Designing a minibinder against a fish interleukin

The minibinder covers a mostly helical surface of an interleukin from Euacanthomorphacea, a group of spiny-rayed fishes. On this surface, nonpolar proline, leucine and isoleucine side chains lie among lysines, arginines and other polar residues.

Target sequence: MKLVVLCLFAVYCFSVANTTPLTRRKLEEVLRQLSEVKESLQHSDKMLSAPPENIEDCCCLSALSCFRANLNLHFNITEKKQKKLYKSLNSSITERGLNFCNPGSDTATCQDCDLHPKVNVQEFFQSLESLIQRAITKLTMK

Starting binder sequence, 89 residues: SARERMHWRMYNRIVELAEQGREYEAFLIMIDLVILLMEYDDQDDPADEEMLQLLMMLADGNESAELRKAIIRRLIMLMRRKMRRMYGG

Modelled complex:
């Protein structure tokens, strides 16, 4: 009984694995970066493949990879704000935050990036923003 | 600037908390400061990846108490070095 109390106290004092504060803060920064880049590209006429907002949990990492590939291919990722966004989307912290797939879940086949519907730039960034917000929401609900 | 003063106040608070052994409170402020410094830095700084990796080690919570103190000291040194380059301090 006293041993259980000591274990609970140690858990609250720092010894518990808890990536939520770091992951949430990083994803919030990604969302700010997305907003800045989306605004700077508001006049672009490009059409891009974008994973849909309702993609299943086990395909969210595949969706992130697809968004990164389209950013690299279709935008100037040497521009300062776009470069920072691209680096943030490549961060292992960001990938950890989008790893929603439960180990016991079905090994669903995720749709190939090139087969996603083509959308305008604003819809592309809106879909990516939705993915990041979905991750923040899941972390906050814990 | 006001931003520079705010970042130095955050840094000084981190150092104070670490000296008091209040490592979790220091860790939470370190997360914010590191991400803010990376956002406002105009240069590619190789220290950024190291700082993120060290924060991940603290978050994972698998380190010994001695290693944790060493990680915190390393983070403090890296943040100070980066701020001195960015702000001329």
């Amino acid at each position: 009984m006293k041993l259980v109390v000591l274990c609970l106290f140690a858990v609250y004092c720092f010894s518990v694995a808890n990536t939520t504060p770091l992951t949430r803060r990083k994803l919030e920064e990604v969302l700010r970066q997305l907003s800045e880049v989306k605004e700077s590209l508001q006049h672009s006429d490009k059409m891009l493949s974008a994973p849909p907002e309702n993609i299943e949990d086990c395909c969210c990492l595949s969706a992130l990879s697809c968004f990164r590939a389209n950013l690299n291919l279709h935008f100037n990722i040497t521009e300062k704000k776009q470069k920072k966004l691209y680096k943030s989307l490549n961060s292992s912290i960001t990938e950890r935050g989008l790893n929603f797939c439960n180990p016991g879940s079905d090994t669903a086949t995720c749709q190939d990036c090139d087969l996603h519907p083509k959308v305008n730039v604003q819809e592309f960034f809106q879909s990516l923003e939705s993915l990041i917000q979905r991750a923040i929401t899941k972390l906050t609900m814990k | 600037s006001a931003r520079e003063r705010m970042h130095w106040r955050m840094y000084n608070r981190i150092v104070e908390l670490a000296e008091q052994g209040r490592e979790y409170e220091a860790f939470l402020i370190m997360i914010d400061l590191v991400i803010l410094l990376m956002e406002y830095d105009d240069q590619d700084d190789p220290a950024d990846e190291e700082m993120l990796q060290l924060l991940m080690m603290l978050a994972d919570g698998n380190e010994s108490a001695e290693l944790r103190k060493a990680i915190i000291r390393r983070l403090i040194m890296l943040m100070r070095r980066k701020m001195r380059r960015m702000y001329g301090g």

All structures and binding effects described here are computed, and none comes from an experiment. Each step mutates the best design so far and is compared with it, beginning with the starting binder.

Step 1. What does Gly61Trp do in a loop of the binder?

Prediction: Predicted binding is greatly reduced. Gly61 has no lasting contact with the target, and the tryptophan variant cannot be placed on the target with confidence. Lost contacts do not explain this, though the loop may need glycine's flexibility or small size. Gly61 stays.

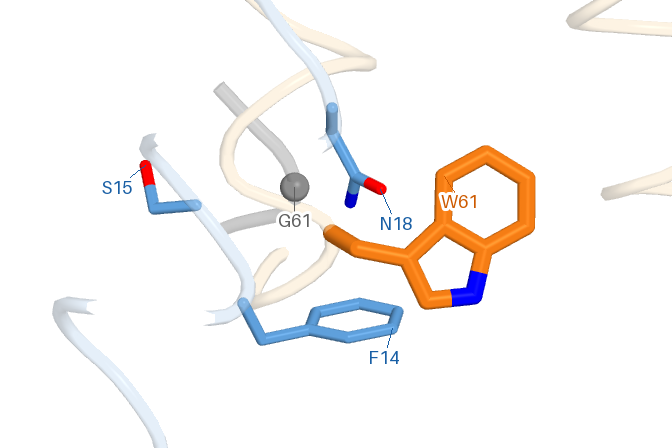
Binder mutation Gly61Trp, with the old side chain in gray, the new one in orange, and target Phe14, Ser15 and Asn18 in blue. Each close-up shows one of several predicted models, with close polar atoms joined by dashes; the text goes by what most predictions agree on, which may be fewer bonds.

Step 2. How does Asp44Ile, in the loop after binder helix 2, affect the complex?

Prediction: It is computed to be highly unfavorable. Asp44 forms salt bridges with target Lys83 and Lys87, whereas the isoleucine variant has no reliable binding arrangement. A hydrocarbon side chain cannot pair with these positive charges, which probably accounts for the loss. The aspartate is kept.

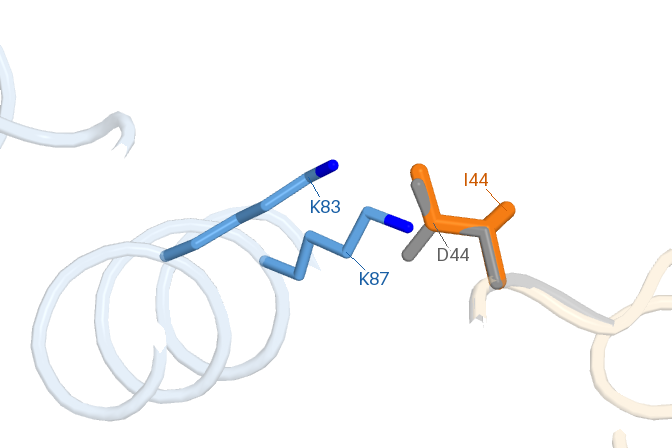
Asp44Ile with target Lys83 and Lys87, the variant overlaid on the earlier design's pose.

Step 3. What follows from Asp41Glu in the same binder loop?

Prediction: The mutation is predicted to destabilize the complex severely. Asp41 hydrogen-bonds through its backbone to target Lys84, and with glutamate the binder's placement becomes uncertain. The charge is the same, so the extra length may disturb the loop shape that presents this backbone. Asp41 remains.

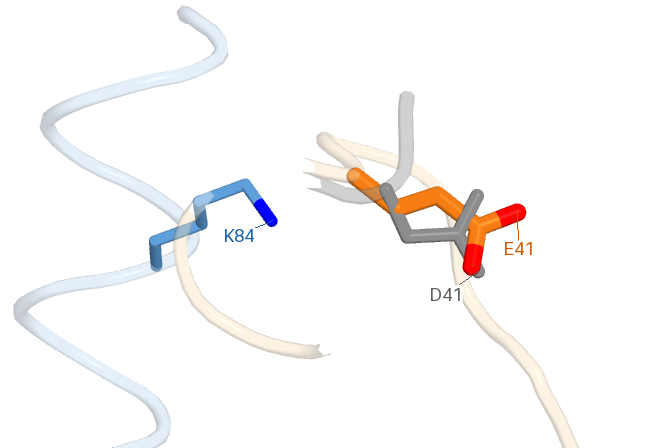
Asp41Glu with target Lys84, the variant superimposed on the earlier design's pose.

Step 4. In binder helix 2, what is the effect of Ile35Leu?

Prediction: Predicted binding is sharply reduced. Ile35 rests against target Arg25, Lys26 and Glu29, but no dependable complex emerges with leucine. The two side chains differ only in branching, which suggests that shape matters here as well as nonpolar character. The mutation is dropped.

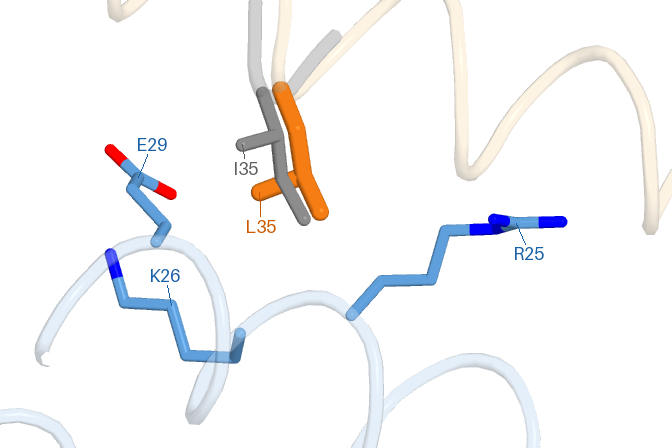
Ile35Leu shown with target Arg25, Lys26 and Glu29.

Step 5. One turn earlier in that helix, how does Ile31Tyr fare?

Prediction: The computed effect is strongly unfavorable. Ile31 nestles against target Pro21, Leu22 and Arg25, while the tyrosine variant has no well-defined position. A large ring with a polar hydroxyl probably fits this largely nonpolar spot poorly. Ile31 is retained.

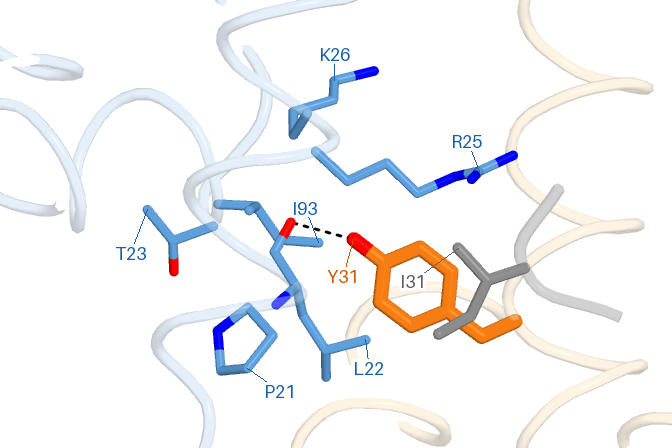
Ile31Tyr with target Pro21, Leu22, Thr23, Arg25, Lys26 and Ile93.

Step 6. What happens with Leu28Tyr, also in binder helix 2?

Prediction: A large destabilization of the complex is predicted. Leu28 lies against the nonpolar ring of target Pro21, and with tyrosine no contacts can be assigned reliably. The bulkier, stiffer side chain may keep the helices from meeting closely. Leu28 stays.

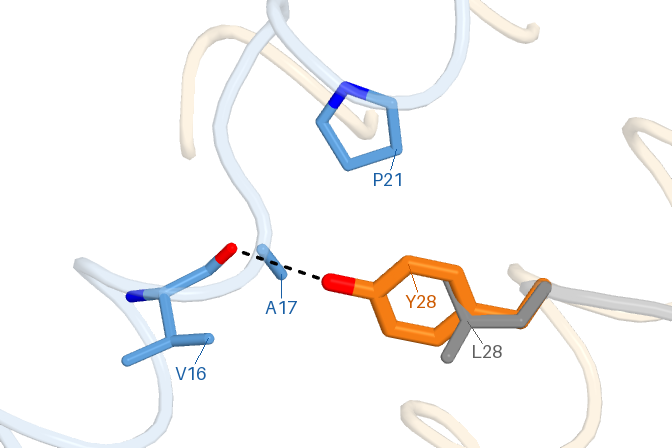
Leu28Tyr with target Val16, Ala17 and Pro21.

Step 7. What results from combining Tyr24Leu in binder helix 2 with the loop mutation Gly61Ile?

Prediction: Together they greatly reduce predicted binding. Beforehand, Tyr24 touches target Phe14 and Gly61 has no regular partner; afterward, the arrangement of the complex is uncertain. Losing the aromatic contact or stiffening the loop could be responsible, and this step cannot separate them. Neither mutation is kept.

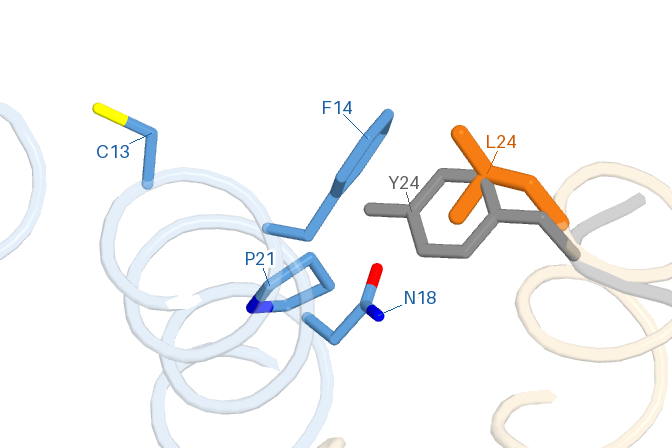
Tyr24Leu with target Cys13, Phe14, Asn18 and Pro21.

Step 8. How does the complex respond to Asp32Leu in binder helix 2?

Prediction: It is predicted to be much less stable. Asp32 makes a salt bridge with target Arg25, and the leucine variant finds no convincing fit. Leucine likely leaves the arginine's charge without a partner at the interface. Asp32 is retained.

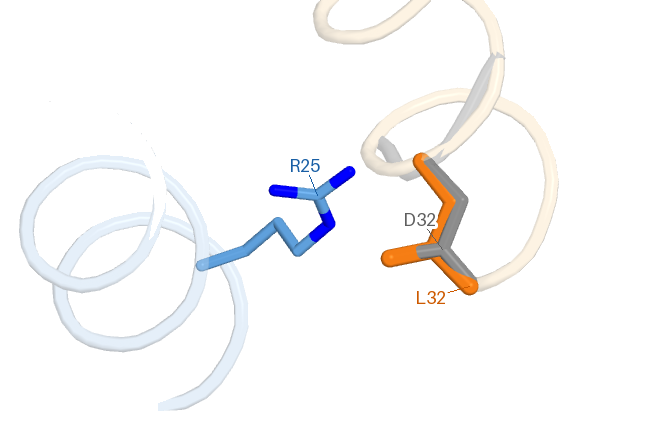
Asp32Leu with target Arg25, the variant overlaid on the earlier design's pose.

Step 9. What does Arg68His do in binder helix 4?

Prediction: Predicted binding is reduced. Neither arginine nor histidine holds a contact with the target here, although binder Met56 newly touches target Arg96. The contacts leave the result unexplained, and the starting binder remains the best design so far.

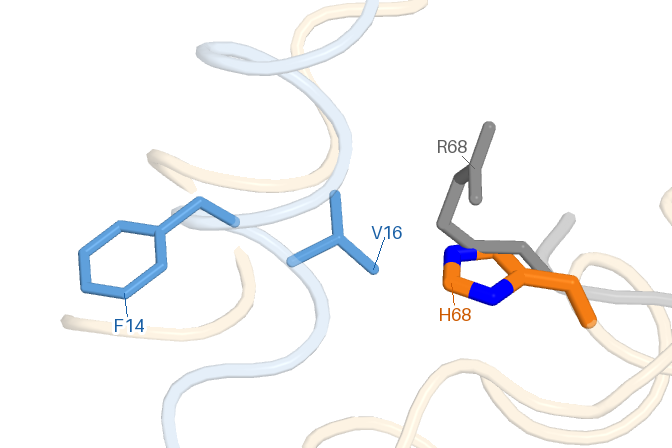
Arg68His with target Phe14 and Val16.

Step 10. Near the end of binder helix 2, what is the effect of Met38Arg?

Prediction: Predicted binding is improved. Met38 offers a backbone hydrogen bond to target Lys84. Arginine keeps it and adds a salt bridge to target Glu29, along with hydrogen bonds to target Ser88 and the Lys84 backbone. These gains seem to outweigh its closeness to the positive target Lys26.

Elsewhere, binder Glu39 no longer sits near the like charge of target Glu29, binder Met56 meets target Arg96, and binder Ile35 loses touch with target Lys26. Met38Arg is carried forward.

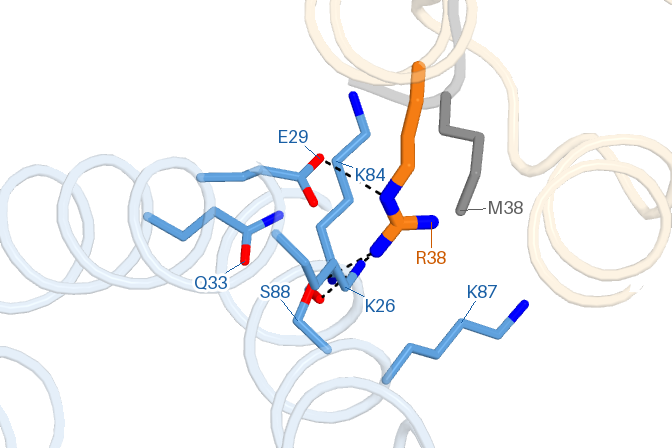
Met38Arg with target Lys26, Glu29, Gln33, Lys84, Lys87 and Ser88.

Step 11. What comes of pairing Phe27Val in binder helix 2 with Asp42Gln in the following loop?

Prediction: The pair is computed to be very unfavorable. In the best design so far, Phe27 leans on target Phe14 and Asp42 only grazes target Lys80. The variant cannot be positioned reliably. It gives up both an aromatic ring and a negative charge, either of which might matter, and is set aside.

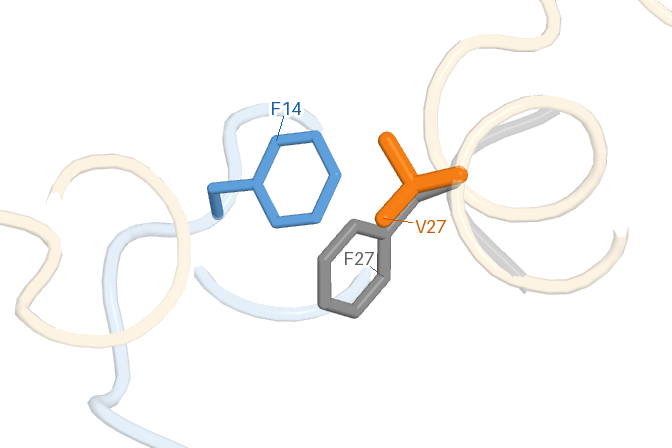
Phe27Val with target Phe14, the variant superimposed on the earlier design's pose.

Step 12. How does Leu28Tyr in binder helix 2 fare alongside Gln53Ile in helix 3?

Prediction: Predicted binding is heavily reduced. Leu28 contacts target Pro21 and Gln53 has no consistent partner, while the variant yields no trustworthy interface. Step 6 suggests that the tyrosine could be enough to cause this, leaving the effect of Gln53Ile unknown. Both are dropped.

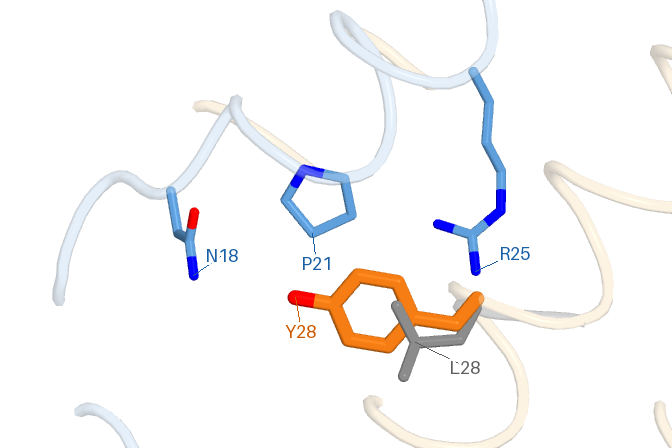
Leu28Tyr with target Asn18, Pro21 and Arg25, the variant overlaid on the earlier design's pose.

Step 13. What does the loop mutation Gly61Trp do in a binder carrying Arg38?

Prediction: As in step 1, it is predicted to destabilize the complex greatly. Gly61 now brushes target Phe14 and Ser15, but tryptophan again leaves the binder's position unresolved. Every bulky replacement tried here is consistent with a need for a small or flexible residue. Glycine stays.

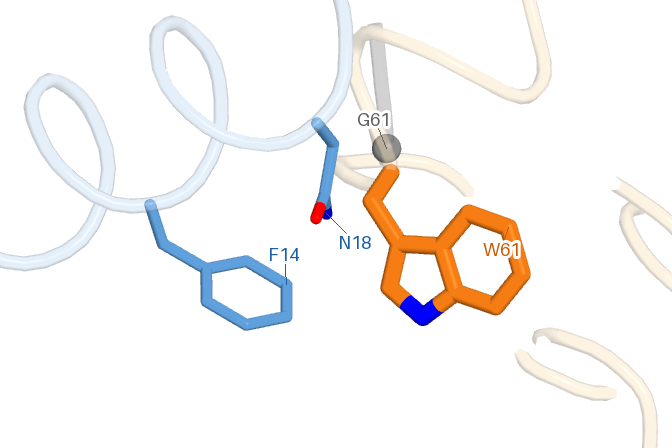
Gly61Trp with target Phe14 and Asn18.

Step 14. In binder helix 3, what follows from Leu52Glu?

Prediction: The mutation is computed to be favorable. Leu52 sits against target Ile93. Glutamate preserves that contact while forming a salt bridge with target Lys26 and a hydrogen bond with target Ser91. Its nonpolar stem and charged tip appear to suit this mixed patch, despite the nearby negative charge of target Glu29.

Binder Met56 also gains contact with target Ser92, and binder Arg38 loses its hydrogen bond to target Ser88. The best design so far now carries Arg38 and Glu52.

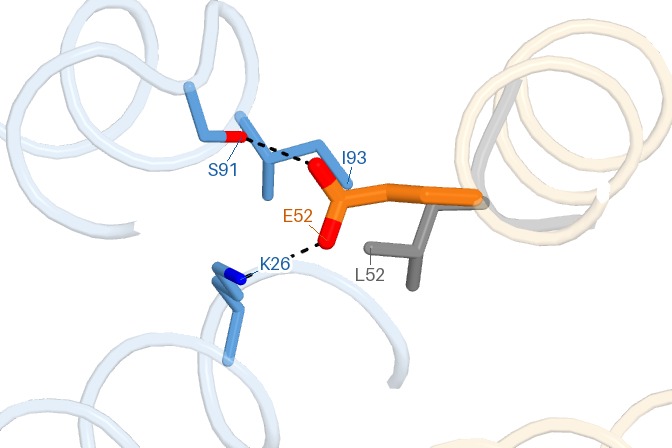
Leu52Glu with target Lys26, Ser91 and Ile93.

Step 15. Farther along binder helix 3, how does Leu58Trp affect the complex?

Prediction: Predicted binding is greatly reduced. Leu58 has no persistent target contact, whereas tryptophan reaches target Thr19 and Leu22, and the binder shifts. Binder Leu28 trades target Pro21 for Arg25, and binder Ile31 loses target Pro21 and Leu22. Binder Val15 and Glu23 meet target Lys2 and Phe9, respectively. The large ring seems to gain its contacts by displacing better ones, and Leu58 is kept.

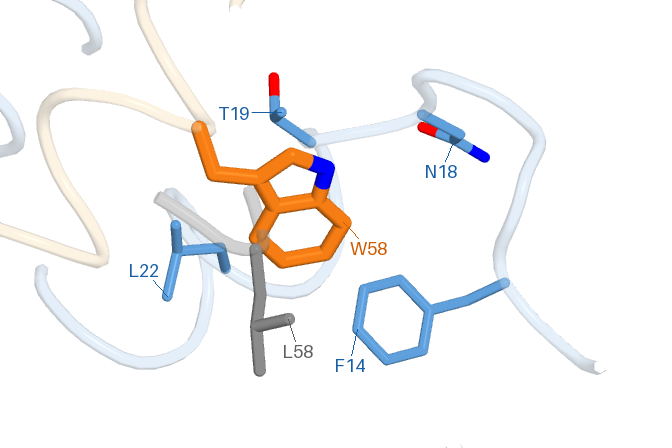
Leu58Trp with target Phe14, Asn18, Thr19 and Leu22, the old binder overlaid on the new pose.

Step 16. What happens when Arg38Met and Glu39Arg are made together in binder helix 2?

Prediction: They are predicted to stabilize the complex. Returning position 38 to methionine removes its salt bridge with target Glu29 and its like-charge approach to target Lys26. Glu39 pairs with target Arg32 in the preceding design; Arg39 pairs with target Glu29 instead and lies against Arg32 despite their shared charge. Both positions keep their backbone hydrogen bonds to target Lys84.

Binder Asp48 gains packing and a salt bridge with target Lys87, and binder Glu52 is no longer close to target Glu29. A backbone hydrogen bond appears from binder Leu28 to target Arg25, while that from binder Asp42 to target Lys80 is lost. Position 39 may be the better place for the arginine, but neither mutation is tested alone. Both are carried forward with Glu52.

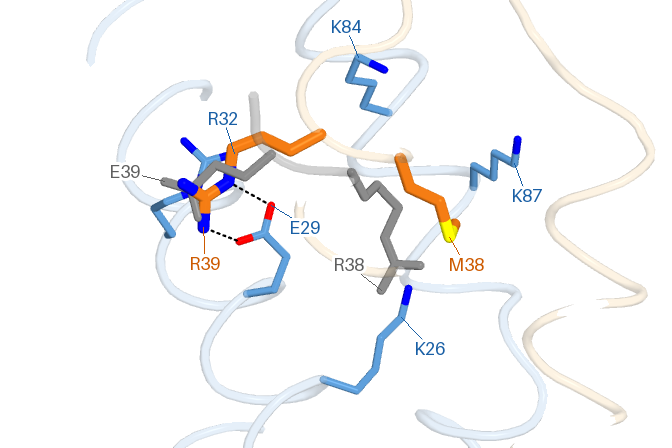
Arg38Met and Glu39Arg with target Lys26, Glu29, Arg32, Lys84 and Lys87.

Step 17. What is the effect of Leu55Phe in binder helix 3?

Prediction: Predicted binding is essentially unchanged. Both side chains rest on target Leu22, which apparently accepts either nonpolar shape. Binder Tyr24 gains contact with target Phe14 and Ala17, and binder Phe27 with target Asn18, while binder Ile31 loses target Pro21. With no clear advantage to the swap, Leu55 stays.

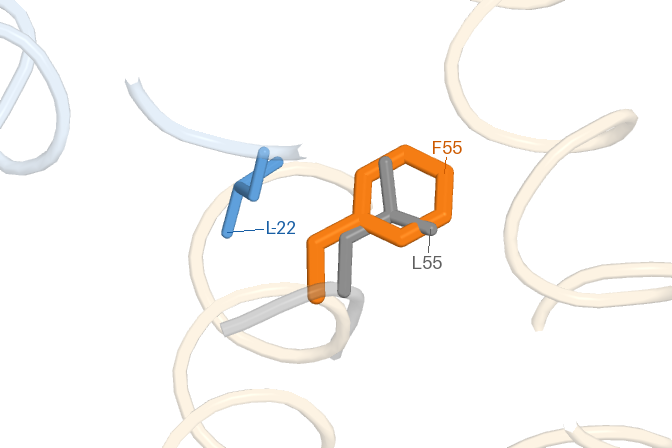
Leu55Phe with target Leu22.

Step 18. How does Ala59Met fare in the same binder helix?

Prediction: It is computed to be about neutral. Ala59 touches target Thr19, and methionine extends to target Leu22 and Arg96 as well. Binder Tyr24 also meets target Phe14. The cost of ordering a flexible side chain may offset the added packing. Ala59 is retained.

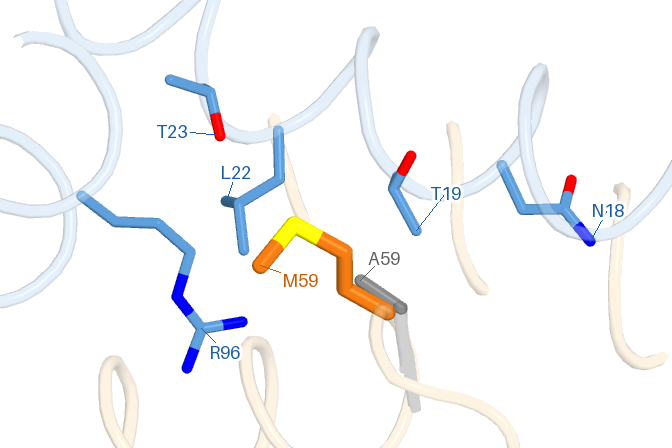
Ala59Met with target Asn18, Thr19, Leu22, Thr23 and Arg96.

The best design overall comes from step 16 and differs from the start by Glu39Arg and Leu52Glu. Its predicted binding is greatly improved over the start, and its interface is modelled with confidence.

Final binder sequence: SARERMHWRMYNRIVELAEQGREYEAFLIMIDLVILLMRYDDQDDPADEEMEQLLMMLADGNESAELRKAIIRRLIMLMRRKMRRMYGG

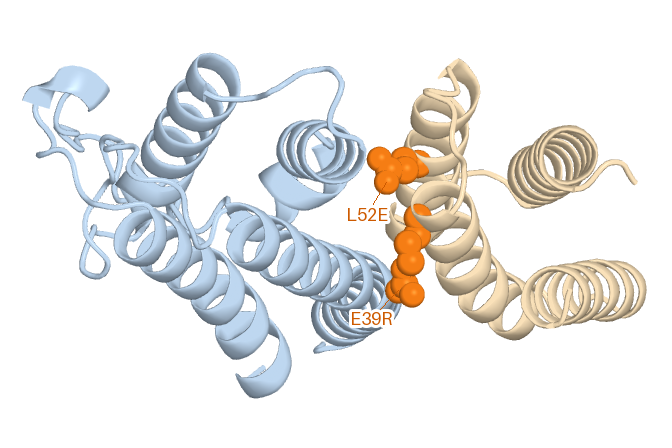
The whole final complex, with the target in pale blue, the binder in pale orange, and side chains that differ from the start as orange spheres.

Against this target, the predictions favor closely fitted nonpolar side chains bordered by matched charges. Binder Leu28, Ile31 and Ile35 follow the target helix from Pro21 to Glu29, while binder Leu55, Met56 and Ala59 cover target Leu22, Ile93 and Thr19. Binder positions 55 and 59 accept larger nonpolar residues without a clear predicted gain.

Acidic side chains at binder positions 32, 42, 44, 48 and 60 meet target Arg25, Lys80, Lys87 and Arg96. The predictions also favor glutamate at binder position 52, facing target Lys26 and Ser91, and an arginine that reaches target Glu29, with binder Arg39 beside Met38 the preferred arrangement among those tried. They disfavor large aromatic rings at binder positions 28, 31 and 58, bulk in place of Gly61, and nonpolar replacements for Asp32 or Asp44. Even the conservative binder mutations Ile35Leu and Asp41Glu carry a large predicted cost.